# Designing a minibinder for a bacterial MaoC-like domain-containing protein

Target sequence: MRSPYFDDLKVGDIFKTPGVTITDEAIIDFSLKYDPQYFHMDREAAQKSIFGGLVASGFQILALGFRLTFDSGLLVNNLGGNAADEVRWVKTVKAMETISVVAEVVELKPLASKPDRGMVKFKYTIVNQAGEPVTTYILTQFFKRRVETAA

Starting binder: RVIGFGPESMRDLVEFWARATARSDDPDAVAIFQRNMQSILDMLRTSPDPPLTPEEIERLAAFVRSQLARVLRERAARRQ

Predicted starting complex, target first:
Amino acid sequence: MRSPYFDDLKVGDIFKTPGVTITDEAIIDFSLKYDPQYFHMDREAAQKSIFGGLVASGFQILALGFRLTFDSGLLVNNLGGNAADEVRWVKTVKAMETISVVAEVVELKPLASKPDRGMVKFKYTIVNQAGEPVTTYILTQFFKRRVETAA
Amino acid sequence: RVIGFGPESMRDLVEFWARATARSDDPDAVAIFQRNMQSILDMLRTSPDPPLTPEEIERLAAFVRSQLARVLRERAARRQ
Repeated sequence: MRSPYFDDLKVGDIFKTPGVTITDEAIIDFSLKYDPQYFHMDREAAQKSIFGGLVASGFQILALGFRLTFDSGLLVNNLGGNAADEVRWVKTVKAMETISVVAEVVELKPLASKPDRGMVKFKYTIVNQAGEPVTTYILTQFFKRRVETAA
Repeated sequence: RVIGFGPESMRDLVEFWARATARSDDPDAVAIFQRNMQSILDMLRTSPDPPLTPEEIERLAAFVRSQLARVLRERAARRQ
């Protein structure tokens, strides 16, 4: 399928991205910069944590989920967004797990004051290699409309 | 309905980045484009369940090279 415009979407549409495998090095590198909690950085100390081992930062998982979504071509006609809602980290992600994204259209709203764009709410579910949800969230995003359909 | 991405959306993504790169005044724009394209190709080549066949990935790589050539021509033309 081509990258969608607003006019191509309907509520209930589901888009799936490719996956990425997350390495120990990637987990530690992100955590040193952005989430310096010991169970994200120190493999030995993490074994004694409530997670029982090194786990990726929840913020890293969100960032990778967005990268996967963008790199799928879903967001080529996206103009930006203004809200992230109901973020839930429901399952930890360890090294050598593979994540991918399932994006569902849950709301569409034409904008009378901005006829060149429409509002889209996507529910994103980041899943692991077993298809289990690890993180869920809702983004409000604005998609271009086709110029010729506005006539 | 369930929609998987494939060669068409990947081509759209490459064109998106190429257009952004052609218009950019950033002196590093071409290097950034090349790094992003390599990152995408690496993701496709290493994904355990890729949305493209190996042949489709190599066609996408050839398309990236053609788009890079177009970007360089367009940026050179802007400097004239």

Every structure and binding outcome described here is a computational prediction, not a measurement.

## The helical face

Q: What do S9T and N36E together do to predicted binding?

A: Improvement. In helix 2, binder Glu36 forms a salt bridge with target Arg67, where asparagine offers a hydrogen bond. In helix 1, binder Thr9 keeps serine's hydrogen bond to the backbone of target Ser72 and trades a backbone bond with Met1 for packing against Arg2. Either change could be responsible, and both enter the baseline, the design each new candidate is built on and compared with.

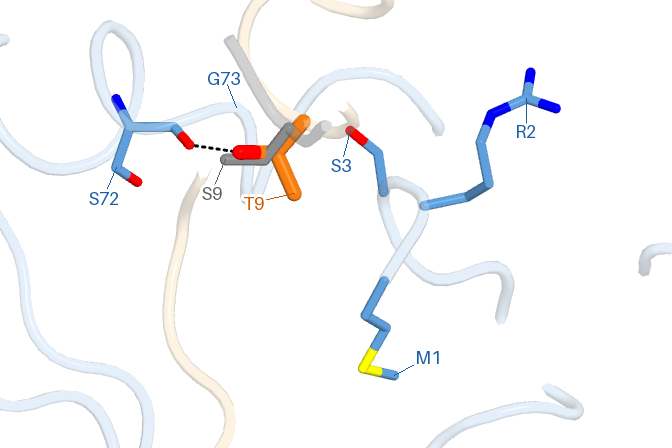
S9T, with the old side chain in gray, the new one in orange and target residues, including Arg2 and Ser72, in blue. Throughout, dashed lines are the polar contacts of just the one model drawn; the text follows the consensus of the predictions, so the two can differ.

Q: Does predicted binding rise after M10R and I40V?

A: No, it falls sharply. In the baseline, binder Met10 rests on target Ser72, and binder Ile40 on target Asp71. The candidate cannot be placed reliably, so it is only an inference that the added charge or the shorter side chain spoils this packing.

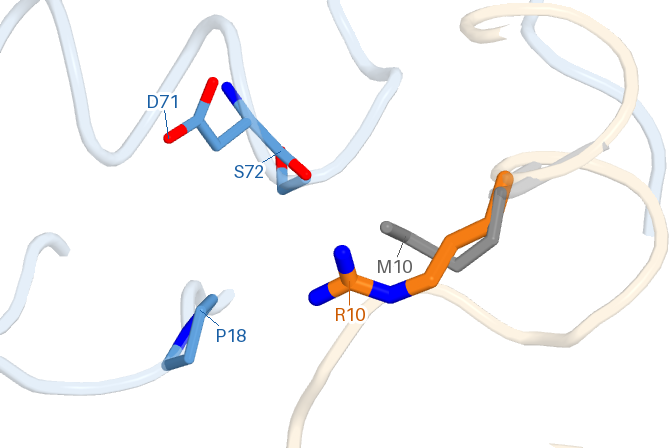
M10R laid onto the baseline pose, near target Pro18, Asp71 and Ser72.

Q: If we introduce D12W and F16A, should we expect the binder to improve?

A: No, expect a large decline. No dependable binding arrangement emerges. Tryptophan cannot reproduce the salt bridge from binder Asp12 to target Arg2, and alanine lacks the ring that binder Phe16 lays against target Phe70 and Val76.

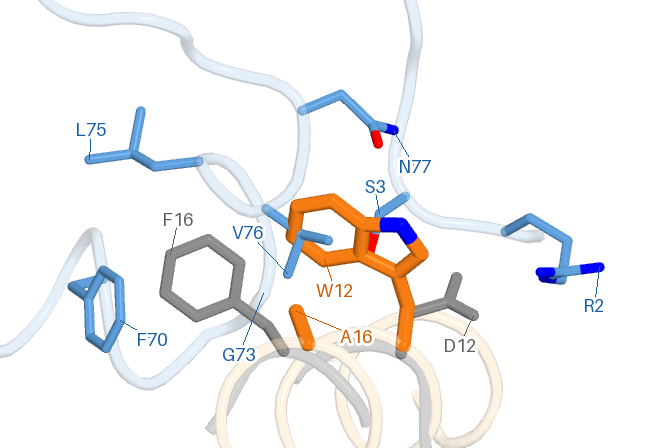
D12W and F16A laid onto the baseline pose, near target Arg2, Ser3, Phe70 and Val76.

Q: Does F16A alone strengthen the binder's hold?

A: No, predicted binding gets much weaker. Even with its Asp12 intact, the binder finds no convincing position. Alanine may be too small to cover the target surface around Val76.

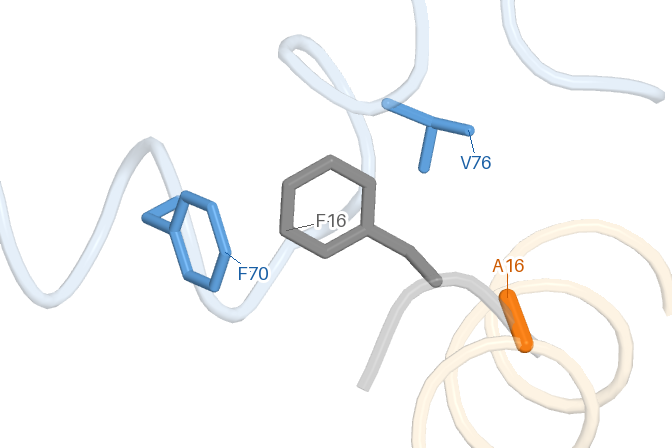
F16A beside target Phe70 and Val76.

Q: Briefly, what is the expected effect of T9G with W17R?

A: They are expected to diminish binding greatly. The binder's placement becomes uncertain. Glycine removes the side chain touching target Arg2 and may loosen helix 1, while arginine replaces an aromatic neighbour of target Phe70 with a flexible, charged one.

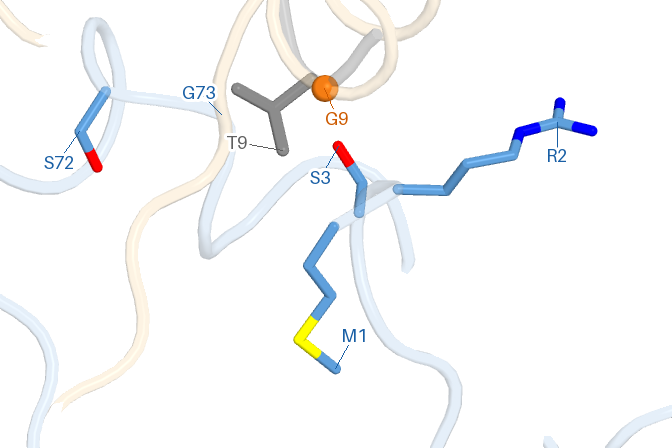
T9G beside target Met1, Arg2, Ser72 and Gly73.

Q: If we introduce F5L and M10F, does predicted binding go down?

A: No, it goes up. In the loop before helix 1, binder Phe5 touches target Phe15, Thr17, Pro18 and Ser72, whereas the smaller Leu5 keeps only Phe15. Binder Phe10 holds methionine's contact with target Ser72 and also reaches Pro18, a good partner for an aromatic ring. The helix may be taking over space the loop vacates. Both changes join the baseline.

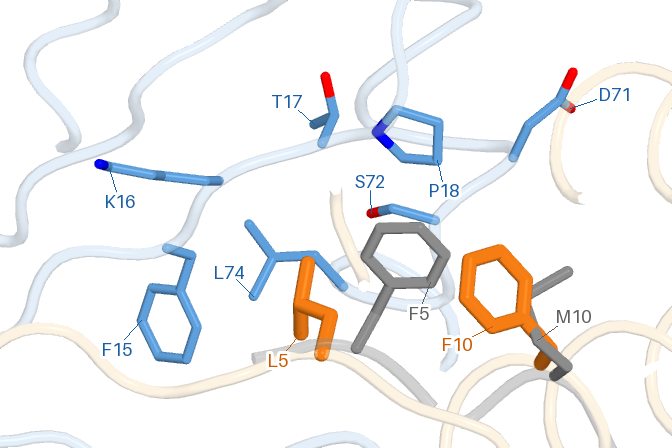
F5L and M10F beside target Phe15, Thr17, Pro18 and Ser72.

Q: What verdict describes the predicted effect of L13Q with F16N?

A: Improvement. Binder Gln13 retains leucine's packing against target Phe70, Asp71 and Val76, adds Gly73, and hydrogen-bonds to the Phe70 backbone. Binder Asn16 gives up target Phe70 but still touches Val76, so a ring is not essential in this setting. Amides plausibly suit a surface that mixes nonpolar side chains with accessible backbone. Both changes are kept.

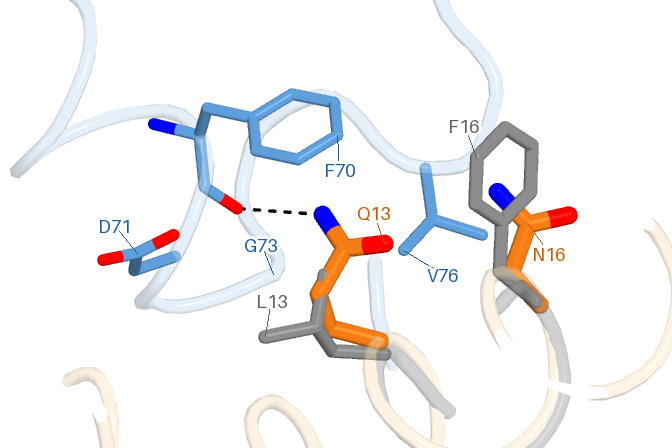
L13Q and F16N beside target Phe70, Asp71, Gly73 and Val76.

Q: Does modelled binding rise after D12S and I40V?

A: No, it falls steeply. Binder Ser12 touches target Val76 but loses aspartate's salt bridge to Arg2 and hydrogen bonds to Ser3. Binder Val40 still meets target Asp71, as isoleucine does. The contacts point toward D12S, although neither change is tested alone.

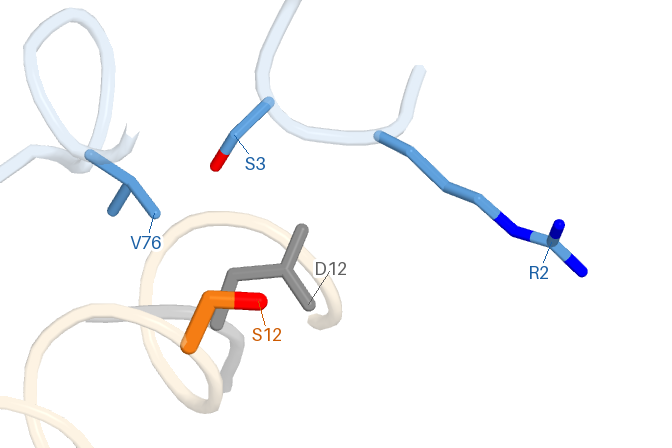
D12S beside target Arg2, Ser3 and Val76.

Q: Should we expect T9S to improve the binder?

A: No, expect a decline. Binder Ser9 still bonds to the backbone of target Ser72 and regains the bond to Met1, but loses threonine's contact with Gly73. Binder Glu8 also lets go of target Met1. Threonine's extra methyl group appears to help seat the start of helix 1.

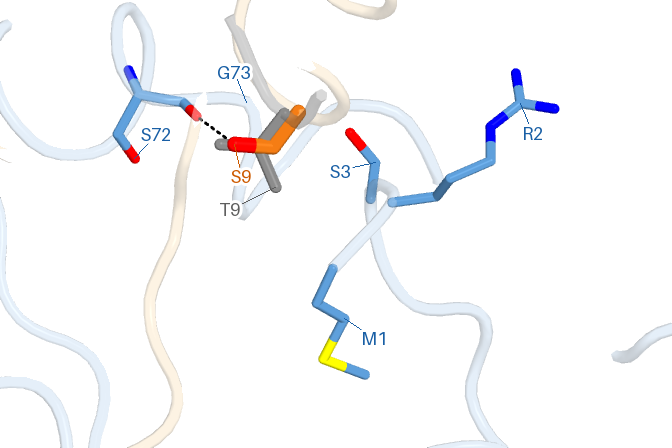
T9S beside target Met1, Ser72 and Gly73.

## Around target Pro18

Q: Do M43D and P51R strengthen the binder's hold?

A: No, computed binding gets far weaker. In the baseline, binder Met43 in helix 2 and Pro51 in the following loop both lie against target Pro18. The candidate yields no trustworthy complex, perhaps because charged side chains are poor partners for that nonpolar ring.

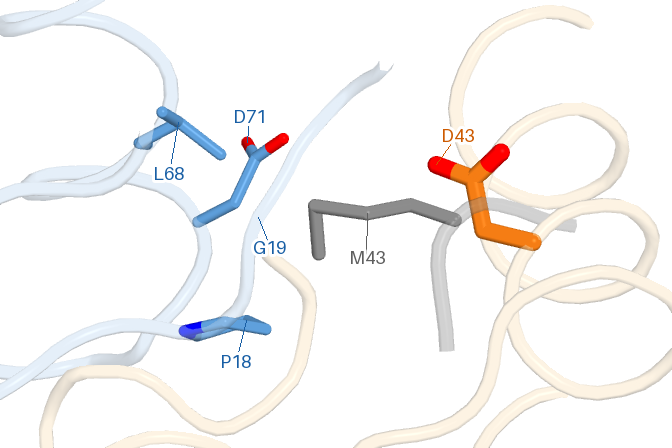
M43D laid onto the baseline pose, near target Pro18, Gly19, Leu68 and Asp71.

Q: In short, what should T9S with L44E do to binding?

A: The pair is expected to diminish it severely. Binder Leu44 also contacts target Pro18, and the candidate has no clear docking position. Since T9S alone costs less, the charge at position 44 probably adds to the damage.

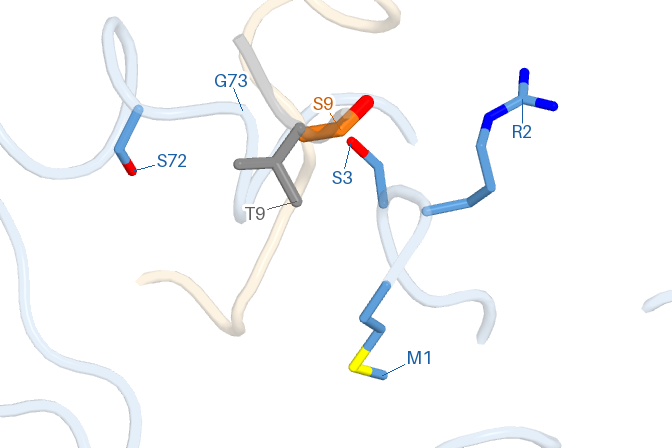
T9S laid onto the baseline pose, near target Met1, Arg2, Ser72 and Gly73.

## Helix 1 beside target Phe70 and Arg2

Q: If we introduce Q13L and W17R, does predicted binding go down?

A: Yes, it drops. Binder Leu13 cannot make glutamine's hydrogen bond to the backbone of target Phe70, and binder Arg17 only grazes that residue, where tryptophan packs against it. New backbone bonds to target Lys16 apparently do not compensate.

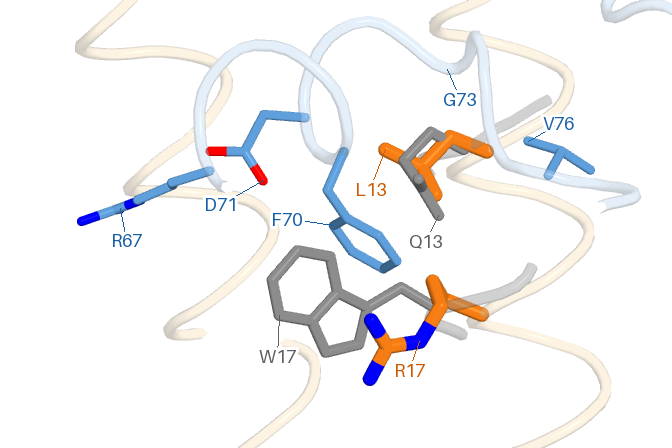
Q13L and W17R beside target Arg67, Phe70, Asp71 and Val76.

Q: What is the predicted consequence of W17F?

A: Decline. Binder Phe17 still meets target Phe70, and binder Ser39 gains a hydrogen bond to target Arg67, so the contacts do not explain the result. Tryptophan's broader ring may cover the site better.

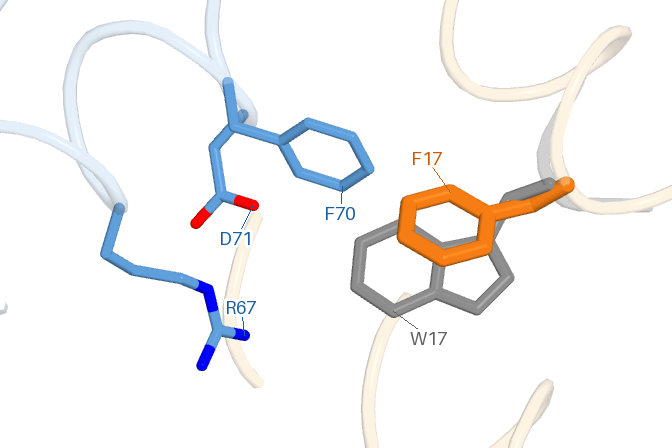
W17F beside target Arg67, Phe70 and Asp71.

Q: Does computed binding rise after D12E?

A: No, it falls. Binder Glu12 preserves the salt bridge to target Arg2 and the hydrogen bonds to Ser3, but no longer packs against Ser3. Binder Glu8 also loses target Met1. The charge is unchanged, so the longer side chain probably fits less snugly.

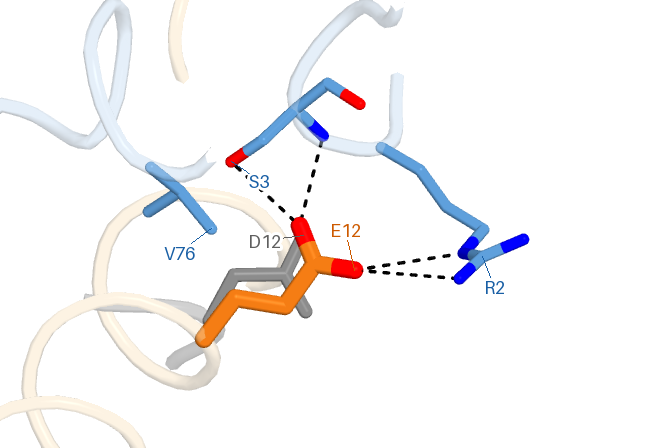
D12E beside target Arg2, Ser3 and Val76.

## The strand and its adjoining loop

Q: Does G4Q strengthen the binder's hold?

A: Yes, it strengthens predicted binding. Binder Gly4 has no lasting target contact, whereas Gln4 lies against target Lys16 and hydrogen-bonds to its backbone. Binder Ile3 and Leu5 gain backbone bonds to the same lysine. Replacing flexible glycine may steady the pairing of the binder's strand with the target's. The change enters the baseline.

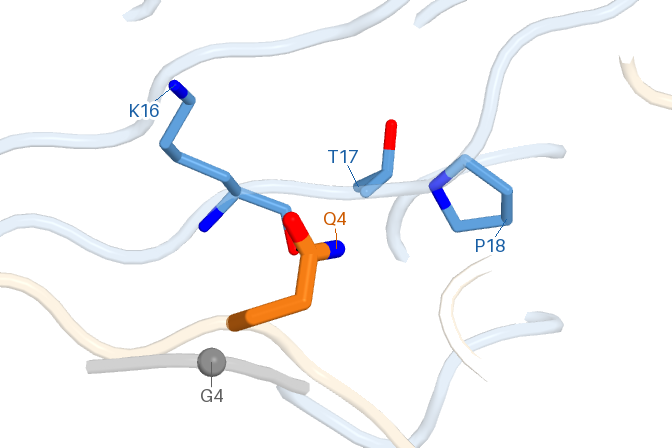
G4Q beside target Lys16, Thr17 and Pro18.

Q: Briefly, what is the expected effect of L5F with Q13N?

A: They are expected to diminish binding greatly. The shorter binder Asn13 loses target Phe70, Gly73 and Val76, and bonds to the Asp71 backbone instead. Binder Phe5 adds contact with target Thr17, but binder positions 4 and 5 both lose their bonds to the backbone of target Lys16. Either disruption could matter.

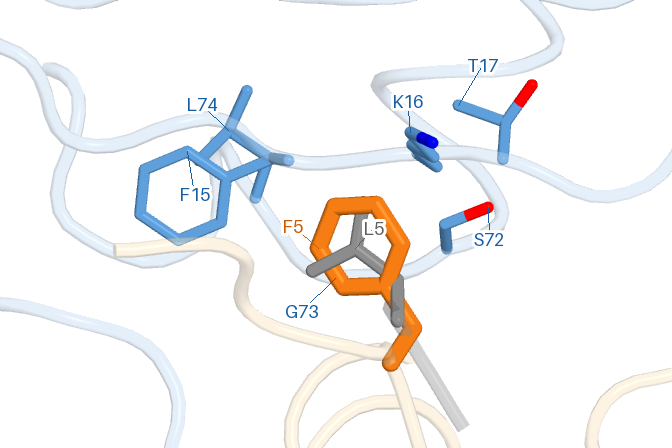
L5F beside target Phe15, Lys16, Thr17, Ser72 and Leu74.

## Along the target helix, from Arg67 to Ser72

Q: If we introduce F10Q, does modelled binding go down?

A: Yes, it drops sharply. Binder Gln10 keeps target Ser72 but loses the ring's contacts with Pro18 and Asp71. Binder Met43 also parts from target Pro18, suggesting that phenylalanine organizes the packing around it.

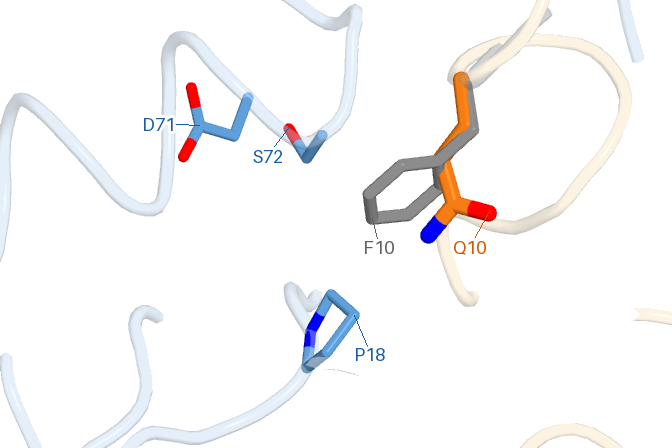
F10Q beside target Pro18, Asp71 and Ser72.

Q: What verdict describes the predicted effect of E36N with F63Y?

A: Decline. Binder Asn36 offers target Arg67 a hydrogen bond in place of a salt bridge. Binder position 63, in helix 3, makes no persistent target contact with either ring. The lost charge is the likelier cause, though an effect of tyrosine on the fold remains possible.

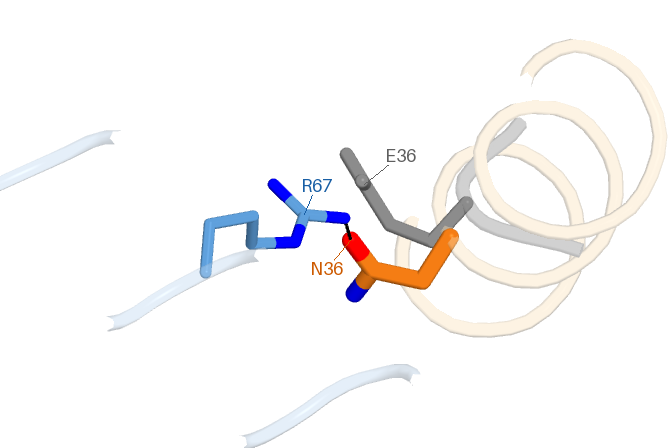
E36N beside target Arg67.

Q: If we introduce F10Y and Q13Y, should we expect improvement?

A: No, expect a large decline. Binder Tyr10 loses target Pro18, while binder Tyr13 exchanges the backbone bond at target Phe70 for a hydrogen bond to Asp71. Binder Ile3 and Gln4 lose bonds to target Lys16, hinting that the added bulk shifts the interface.

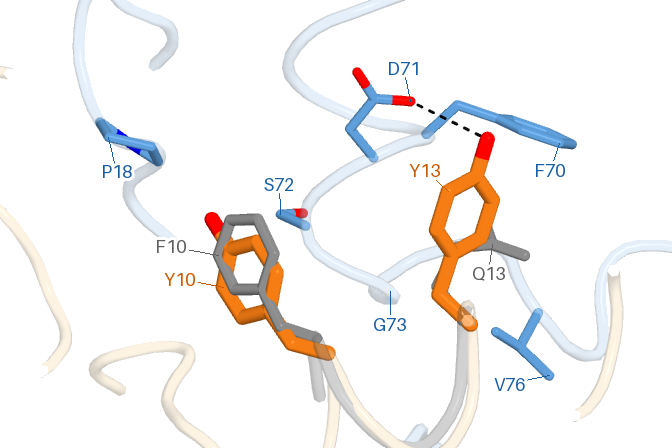
F10Y and Q13Y beside target Pro18, Phe70, Asp71 and Val76.

## The interface as a whole

The best design is the G4Q candidate, which also carries F5L, S9T, M10F, L13Q, F16N and N36E. It is predicted to bind far better than the starting binder, and its interface is modelled with confidence.

Final binder: RVIQLGPETFRDQVENWARATARSDDPDAVAIFQREMQSILDMLRTSPDPPLTPEEIERLAAFVRSQLARVLRERAARRQ

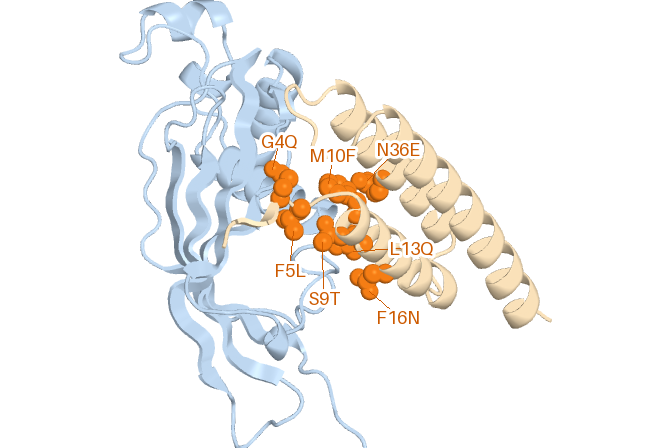
The final complex, with the target in pale blue, the binder in pale orange and side chains that differ from the start as orange spheres.

The predictions favor a binder strand paired with target Ile14 through Lys16, with binder Gln4 against the lysine and binder Ile3 and Leu5 against target Phe15. They also favor acids opposite the target's arginines: binder Asp12, in preference to glutamate, at target Arg2, and probably binder Glu36 at target Arg67.

Along binder helix 1, the favored side chains are Thr9 near target Ser72 and Gly73, Phe10 against target Pro18, and Trp17 against target Phe70. Binder Gln13 appears to have the length and polarity to reach the backbone of target Phe70, though it is never changed alone. Alongside it, binder Asn16 suffices to touch target Val76. Binder positions 43, 44 and 51 seem best kept nonpolar.

The predictions argue against alanine at binder position 16, glutamine at 10 and a smaller ring at 17. With less certainty, because the changes come in pairs, they also discourage charges around target Pro18, glycine at binder position 9, valine at 40, tyrosines at 10 and 13, and removing the acid at 12.